# Shaping a minibinder against a DNA repair methyltransferase

The target is methylated-DNA--[protein]-cysteine S-methyltransferase from Pseudomonadota.

Target sequence: MEQYDAIVPAAFGAVGIQTKDDFLIGISLLVGSHAEKRSSDIFTQSVVSQVARYLKAPHNHMQVPFAVSGTHFQKRVWQAIAAIPSGKVLTYSELAAKVGSGPRAVANACGANHIPLFVPCHRVVAKNGLGGFMQGTEGGLAIKQWLLSHEKTHA

Starting binder sequence: SDNFTDEENRKRALAIMERLKKKFKEAFKLPKRIREQAELYERVFNGRVMRYMRAGKFKGARKVLERIEKQLDDLMGN

The predicted pose of the binder on its target:
Amino acid sequence: MEQYDAIVPAAFGAVGIQTKDDFLIGISLLVGSHAEKRSSDIFTQSVVSQVARYLKAPHNHMQVPFAVSGTHFQKRVWQAIAAIPSGKVLTYSELAAKVGSGPRAVANACGANHIPLFVPCHRVVAKNGLGGFMQGTEGGLAIKQWLLSHEKTHA
Amino acid sequence: SDNFTDEENRKRALAIMERLKKKFKEAFKLPKRIREQAELYERVFNGRVMRYMRAGKFKGARKVLERIEKQLDDLMGN
């Protein structure tokens, strides 16, 4: 079962945070009721604070040291996603053009993102709708819609 | 897992530290978004890594240093 170093309540459910040695290594967007979990680790507390601040006011810059695994292609895609400002979106085709690839390949890389919010893959959408989110996990599109609406309301 | 001795871990950690000092200098000349992320990795270097080194926790220091170098290389496109 997943173990989180901290759990931050959110309107859609909660945000699970995993850290190691002052690196962010994982973010999970959780549906449903989850008890808040606090951490005594100062670095993890700083990640909690940034997540909590985003959930209140999404225009603030979120940046932490992170350590995630991935292919060179995935990392190029995630870097391009990281540049999308709060309140803005790209289509999969637009993202694909930026990295010299196709929409399906970048969509797969979006789904492989280990640290949503900090790498804001919810800001990548289909031309005629939301597209996918959280690899089709139940409740994932509702979270994506919440995040986009949150960013639009406060943009 | 590895079974390096304390001295082997220390030597490896020091070697990575020397490489990282040069890489940080290069990263700090790059555009703001890259420079700011590199500064965060430098804080881990100056904080946790240095505390591990002072405490003789050389295996821990080496592993954190390897993680920094991997992420910094990715950030810089190396």

Every structure and binding effect described here is a model's prediction, and none is an experimental measurement.

## Helix 2 and the target's aspartate pair

We begin with R48->E in the binder's second helix, and predicted binding is much weaker than for the starting design, our reference. R48 lies against the target's loop residues D21 and D22, forming a salt bridge with D22. With glutamate, the binder has no reliable placement. The likely reason is that we have put a negative charge beside two others.

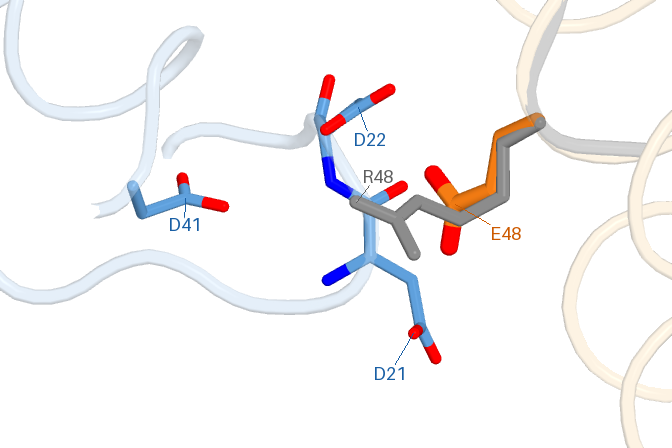
R48->E overlaid on the reference pose near target D21 and D22, with the old side chain gray, the new one orange and target residues blue. Only one of the repeated predictions is pictured each time, with dashes for its possible hydrogen bonds; the discussion ignores those that don't recur across predictions.

With R33->T + V44->A, the modelled interaction gets much weaker. In the reference, binder R33 touches target A83, and binder V44 rests against target D22, F23 and P65. Both replacements shorten a side chain and may remove useful packing, but the new complex is too uncertain to inspect, and we cannot separate their effects.

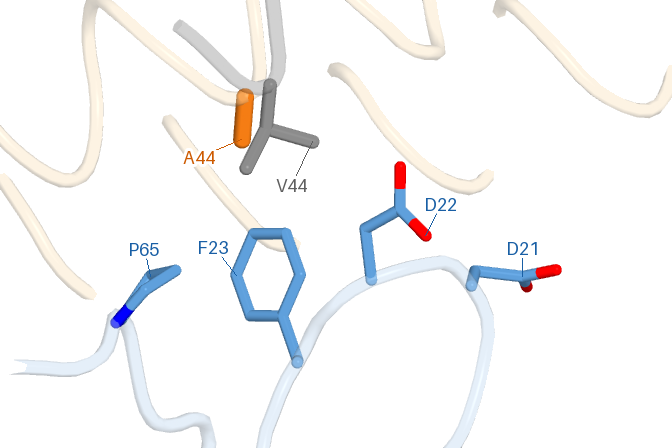
V44->A with target D21, D22, F23 and P65.

R48->Y is computed to be strongly unfavorable, again leaving no dependable pose. Tyrosine is large and can donate a hydrogen bond, but it cannot form the salt bridge to target D22. Since a neutral residue fares badly too, the aspartates seem to favor a positive partner, beyond simply repelling a negative one.

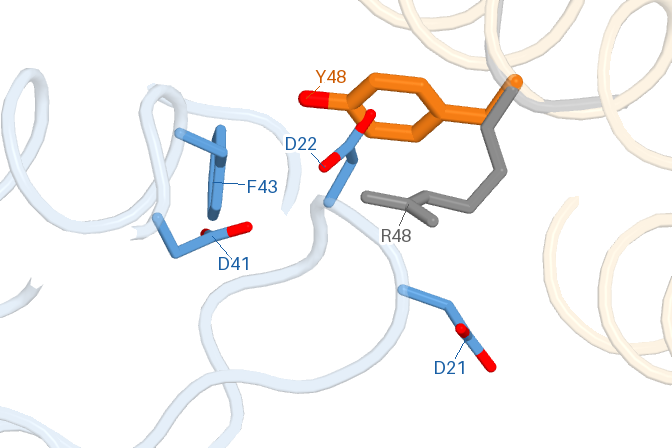
R48->Y overlaid on the reference pose near target D21 and D22.

## Along the target's Q63 to V68 loop

Now take Q71->N, in the binder's third helix: predicted binding is weaker. Glutamine lies along target F66 and A67 and hydrogen bonds to the backbone of V68. Asparagine has the same amide on a chain one carbon shorter, and it keeps only the A67 contact. Reach appears to matter here.

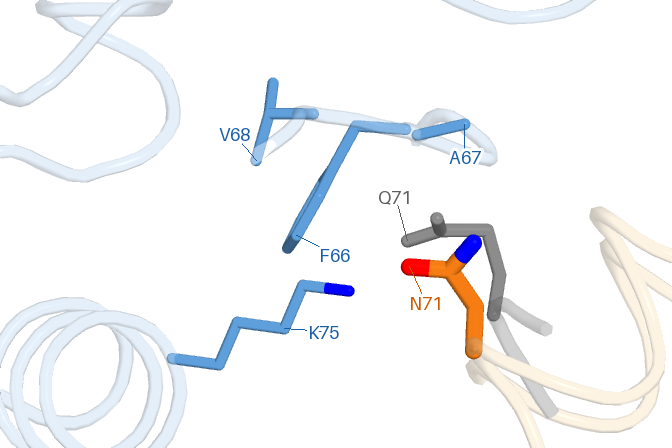
Q71->N with target F66, A67, V68 and K75.

Back in helix 2, Q37->M is predicted to be very harmful. The glutamine makes hydrogen bonds to target Q63 and to the backbone of V64. Methionine is similar in length and settles against Q63 and F66, but it has no amide to make those bonds. Nonpolar contact is apparently poor compensation.

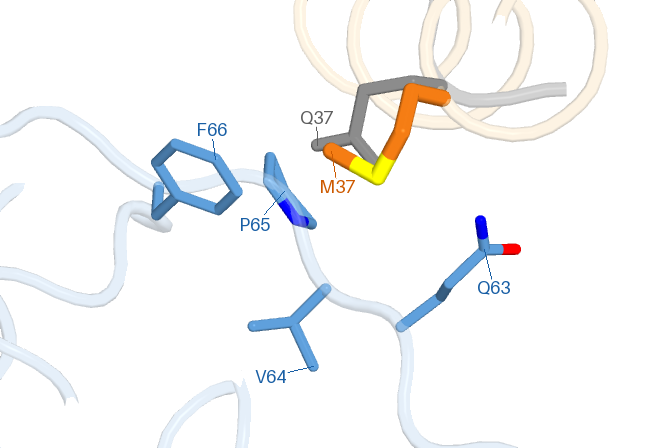
Q37->M with target Q63, V64, P65 and F66.

## Helix 3, from target F23 to K75

The replacement R67->H makes the modelled interaction much weaker. Binder R67 stretches across target F23 and A67 and forms a salt bridge with D21. Histidine, shorter and mostly uncharged, retains only the F23 contact. Arginine's length, its charge or both may be what this site favors.

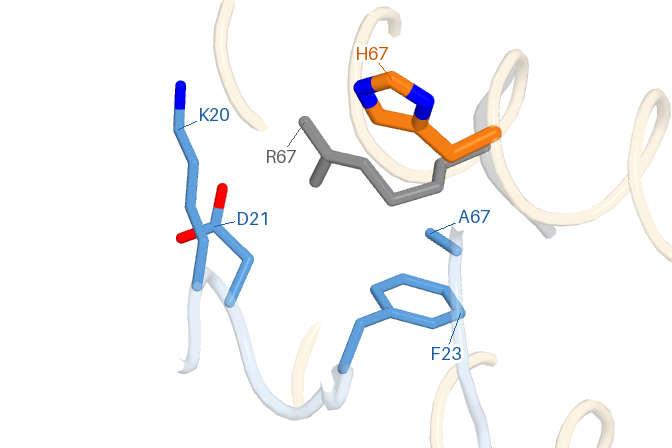
R67->H with target K20, D21, F23 and A67.

For K70->E, predicted binding is stronger. Binder K70 sits close to K75 on a target helix, bringing two positive charges together. Glutamate forms a salt bridge with that lysine, so the gain plausibly comes from exchanging repulsion for attraction. This design becomes the reference.

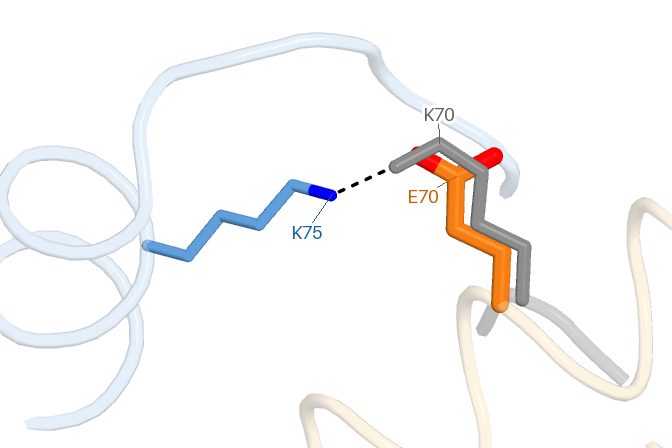
K70->E with target K75.

The pair I68->K + L75->M, both in helix 3, is computed to be highly unfavorable. Binder I68 leans on target F23, whereas binder L75 only grazes target Q79. No trustworthy pose emerges for the new design. Placing a charge against the aromatic ring is a reasonable suspect, though the methionine could also contribute.

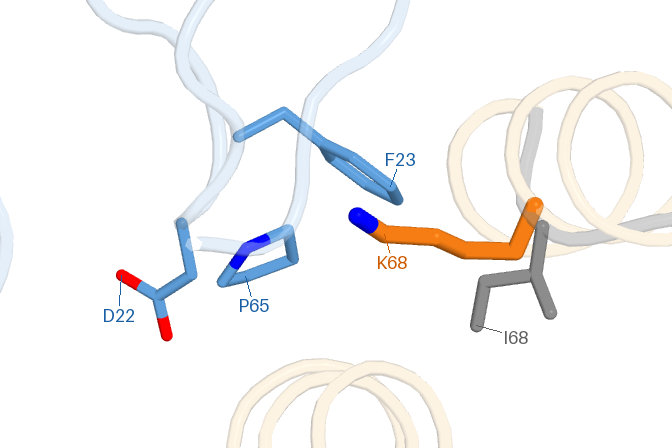
I68->K overlaid on the reference pose near target D22, F23 and P65.

## Around the target's H72 to Q79 helix

With E36->R + D74->A, the modelled interaction gets stronger. Binder position 36, in helix 2, just brushes target Q63 before and after. At position 74, in helix 3, alanine stays against target K75 but gives up the aspartate's salt bridge to it, and a backbone hydrogen bond to Q79 disappears.

Other contacts appear, however. Binder R33 hydrogen bonds to the backbone of target Q79, binder L75 settles against Q79, and the backbone of binder N78 bonds to target H72. The helices may be fitting together better, although we cannot credit either replacement alone. Both go forward into the new reference.

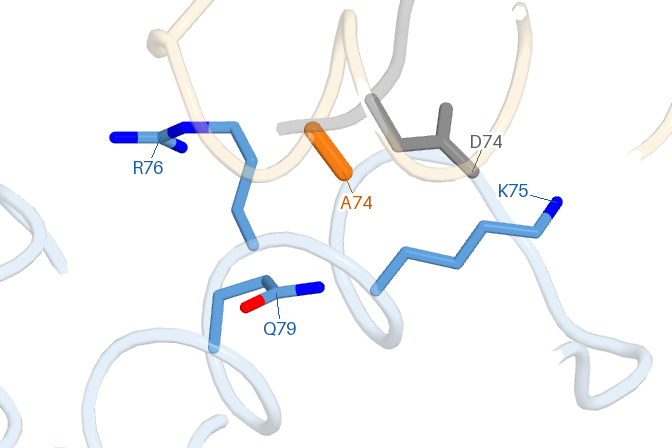
D74->A with target K75, R76 and Q79.

From there, A74->N is predicted to be harmful. Asparagine still touches target K75, but binder L75 trades its packing against Q79 for a backbone hydrogen bond, and the bond from binder N78 to target H72 is lost. A new contact between binder R67 and target K20 does not appear to compensate. Perhaps alanine's small size lets the neighboring residues seat better.

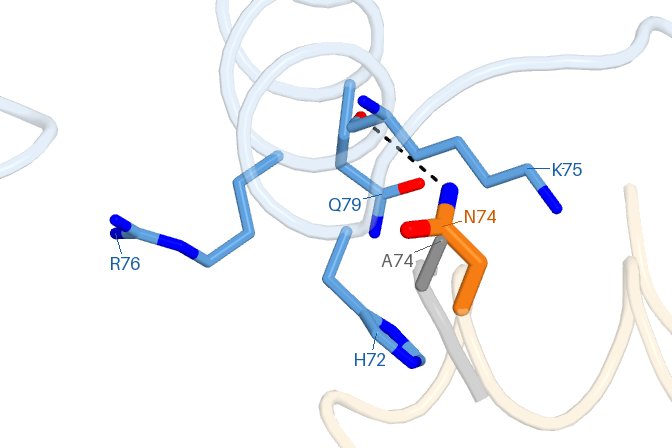
A74->N with target H72, K75, R76 and Q79.

Q71->E is computed to be favorable. Glutamate has glutamine's reach, and the model preserves the contacts with target F66 and A67 and the hydrogen bond to the V68 backbone. It also adds a salt bridge to target K75, which presumably outweighs the loss of binder R33's hydrogen bond to Q79. We carry E71 forward in the reference.

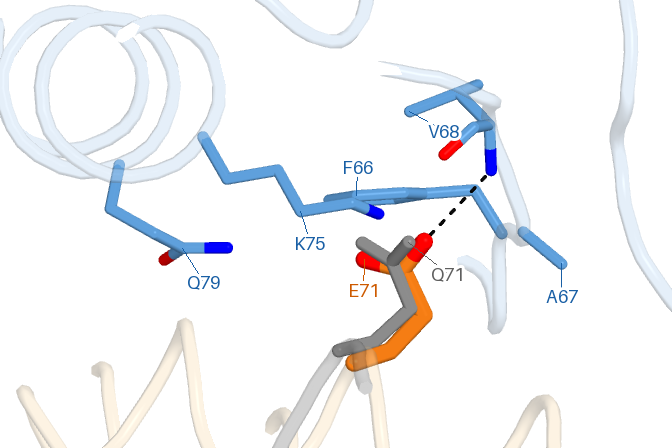
Q71->E with target F66, A67, V68, K75 and Q79.

Combining R36->Q + A74->N gives weaker predicted binding. Binder R36 only skims target H61 and Q63, and glutamine keeps just the light touch on Q63. N74 remains against target K75, while binder L75 again loses its packing with Q79. This echoes A74->N alone, so the asparagine may be enough to explain the result, and the role of position 36 stays open.

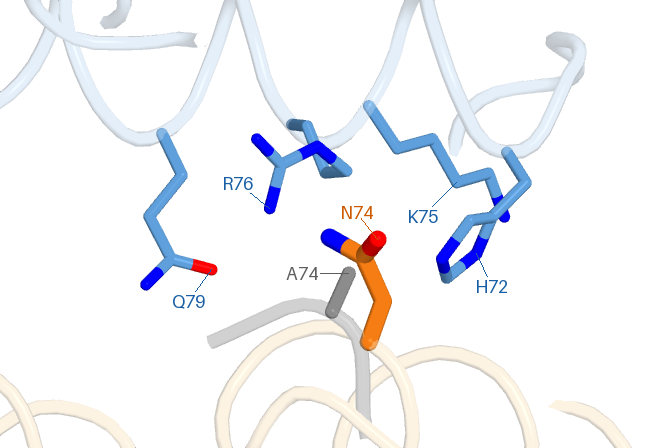
A74->N with target H72, K75, R76 and Q79.

When we make E71->N, the modelled interaction gets much weaker. The salt bridge to target K75 and the hydrogen bond to V68 both go, and the close fit against F66 and A67 fades to glancing contact. Our variants at this position suggest that length secures the loop contacts, while negative charge adds a hold on the lysine.

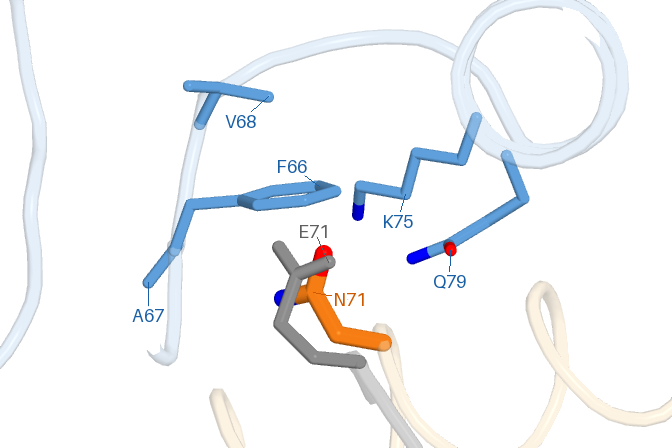
E71->N with target F66, A67, V68, K75 and Q79.

L75->F in the binder is computed to be unfavorable. Leucine rests against target Q79, and phenylalanine keeps that contact while also reaching F66. The contacts do not explain the decline, and they remind us that touching more of the target need not improve a design.

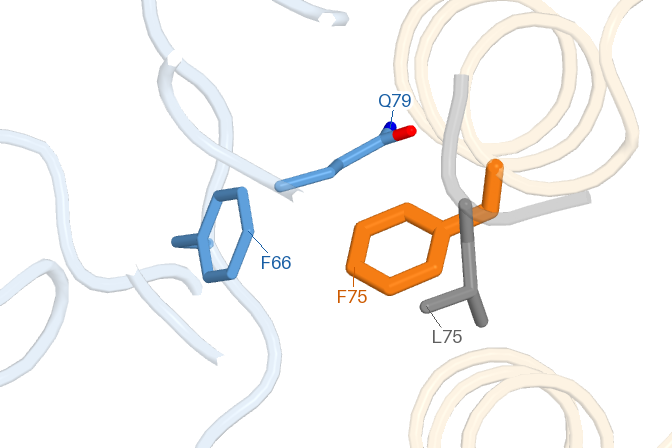
L75->F with target F66 and Q79.

## The target face around D22, F23 and P65

For R48->F + L75->F, predicted binding is much weaker, and the binder's position becomes uncertain. Phenylalanine cannot reproduce R48's salt bridge to target D22, and the other replacement alters the residue against Q79. L75->F alone has a milder cost, so losing the arginine probably adds substantially to it, in line with the glutamate and tyrosine results.

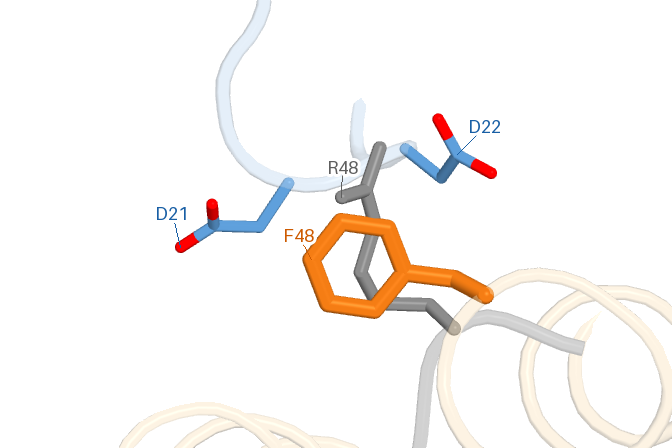
R48->F with target D21 and D22.

In the middle of helix 2, Y41->N + V44->L is predicted to be very harmful. Binder Y41 covers target F23, P65 and F66 and hydrogen bonds to the F66 backbone, with binder V44 beside it against F23 and P65. The new design has no convincing pose. Asparagine may leave a gap, and leucine may crowd the site, but either replacement could dominate.

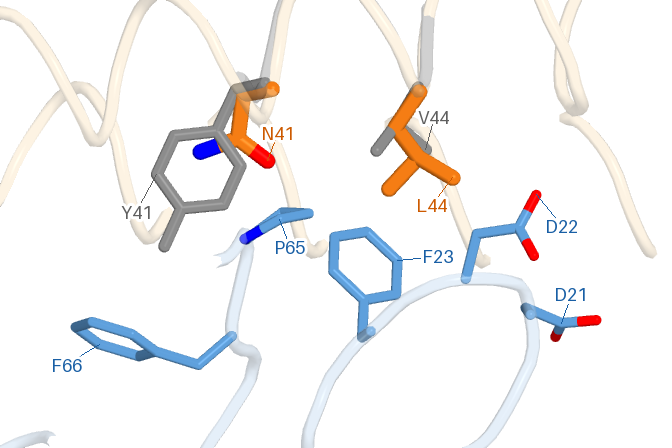
Y41->N + V44->L overlaid on the reference pose near target D21, D22, F23, P65 and F66.

Moving along the same helix, R33->L + L40->R makes the modelled interaction much weaker. L33 preserves the contact with target A83. R40 keeps leucine's contacts with Q63, V64 and P65 and adds hydrogen bonds to Q63, including its backbone. Binder L75, meanwhile, swaps its packing against Q79 for a backbone hydrogen bond. These contacts hardly explain so large a drop. Partly burying a charge at position 40 could be costly, but that replacement is not isolated.

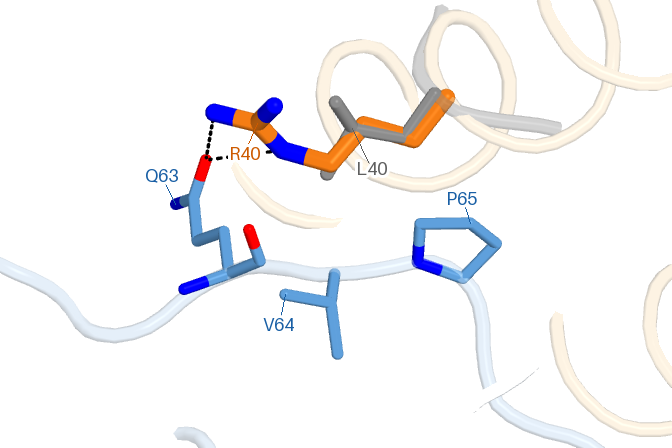
L40->R with target Q63, V64 and P65.

R36->E + L40->K is computed to be strongly unfavorable as well, with no well-defined complex. Binder R36 has only faint contact with target H61 and Q63, while L40 lies snugly along Q63 to P65. A charge at position 40 is the common feature of these two designs, though reversing the charge at 36 may also matter.

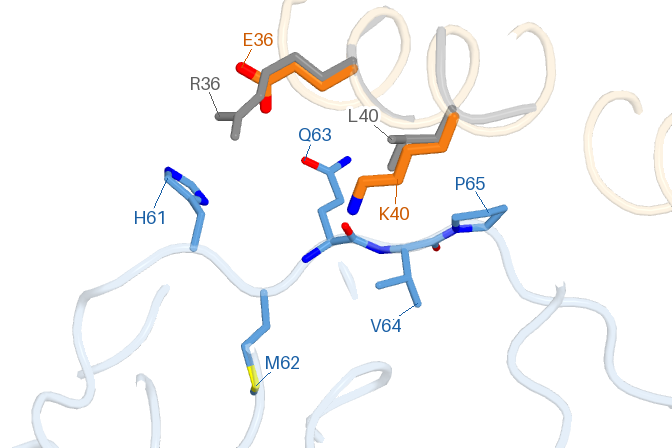
R36->E + L40->K overlaid on the reference pose near target H61, Q63, V64 and P65.

In helix 3, R67->F gives much weaker predicted binding. Phenylalanine contacts target F23 and A67, just as arginine does in this reference, where the earlier salt bridge to D21 is absent. The direct contacts therefore leave the loss unexplained. Both histidine and phenylalanine put a rigid ring in place of a flexible, positive side chain, which may be better suited to the acidic loop nearby.

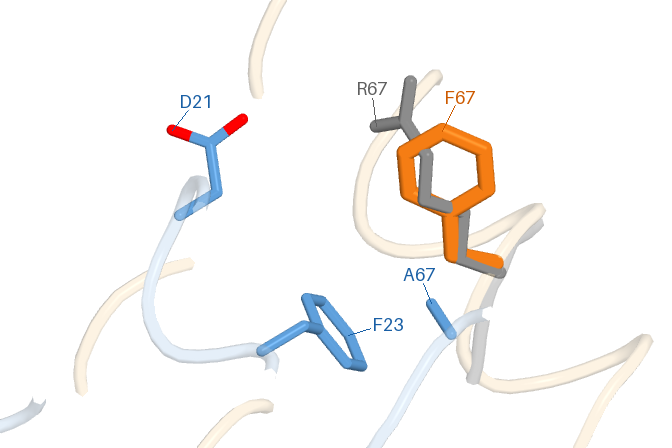
R67->F with target D21, F23 and A67.

## The assembled interface

The best design overall carries E36->R + K70->E + Q71->E + D74->A. Its predicted binding is much stronger than that of the starting design, and its interface is modelled with confidence.

Final binder sequence: SDNFTDEENRKRALAIMERLKKKFKEAFKLPKRIRRQAELYERVFNGRVMRYMRAGKFKGARKVLERIEEELDALMGN

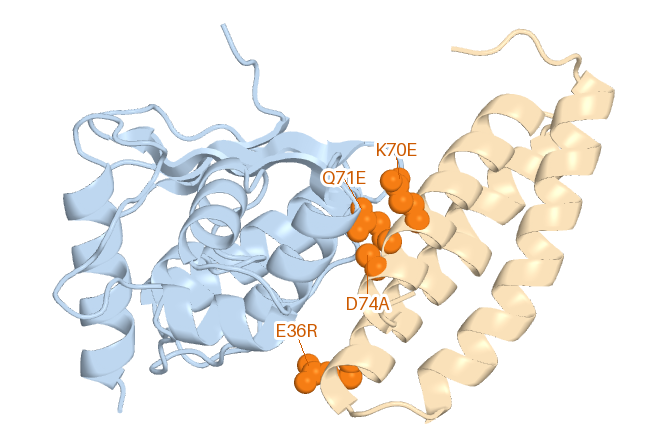
The whole final complex, with the target pale blue, the binder pale orange and side chains that differ from the start as orange spheres.

So what does this target want? At its D21 and D22 loop, the predictions favor positive charge. Binder R48 and R51 form salt bridges with D22, and Y52 hydrogen bonds to D21. Acidic or aromatic residues at 48 are disfavored, as are the rings tried in place of nearby R67.

Across target F23 and P65, the favored design presents a largely nonpolar surface built from binder L40, Y41, V44, V64 and I68. The predictions argue against adding charge at 40 or 68 and against resizing 41 or 44, although all of that evidence comes from paired replacements. Along the target's Q63 to V68 loop, they favor polar side chains long enough to bond to the backbone, as binder Q37 and E71 do. Methionine at 37 and asparagine at 71 are choices to avoid.

Near target K75, the predictions favor glutamate at binder positions 70 and 71, with no lysine at 70. In the final model, E71 holds the salt bridge and E70 rests against the target's lysine. Beside them, alanine is preferred to asparagine at 74, and leucine to phenylalanine at 75, an arrangement that keeps the end of helix 3 against target H72 and Q79.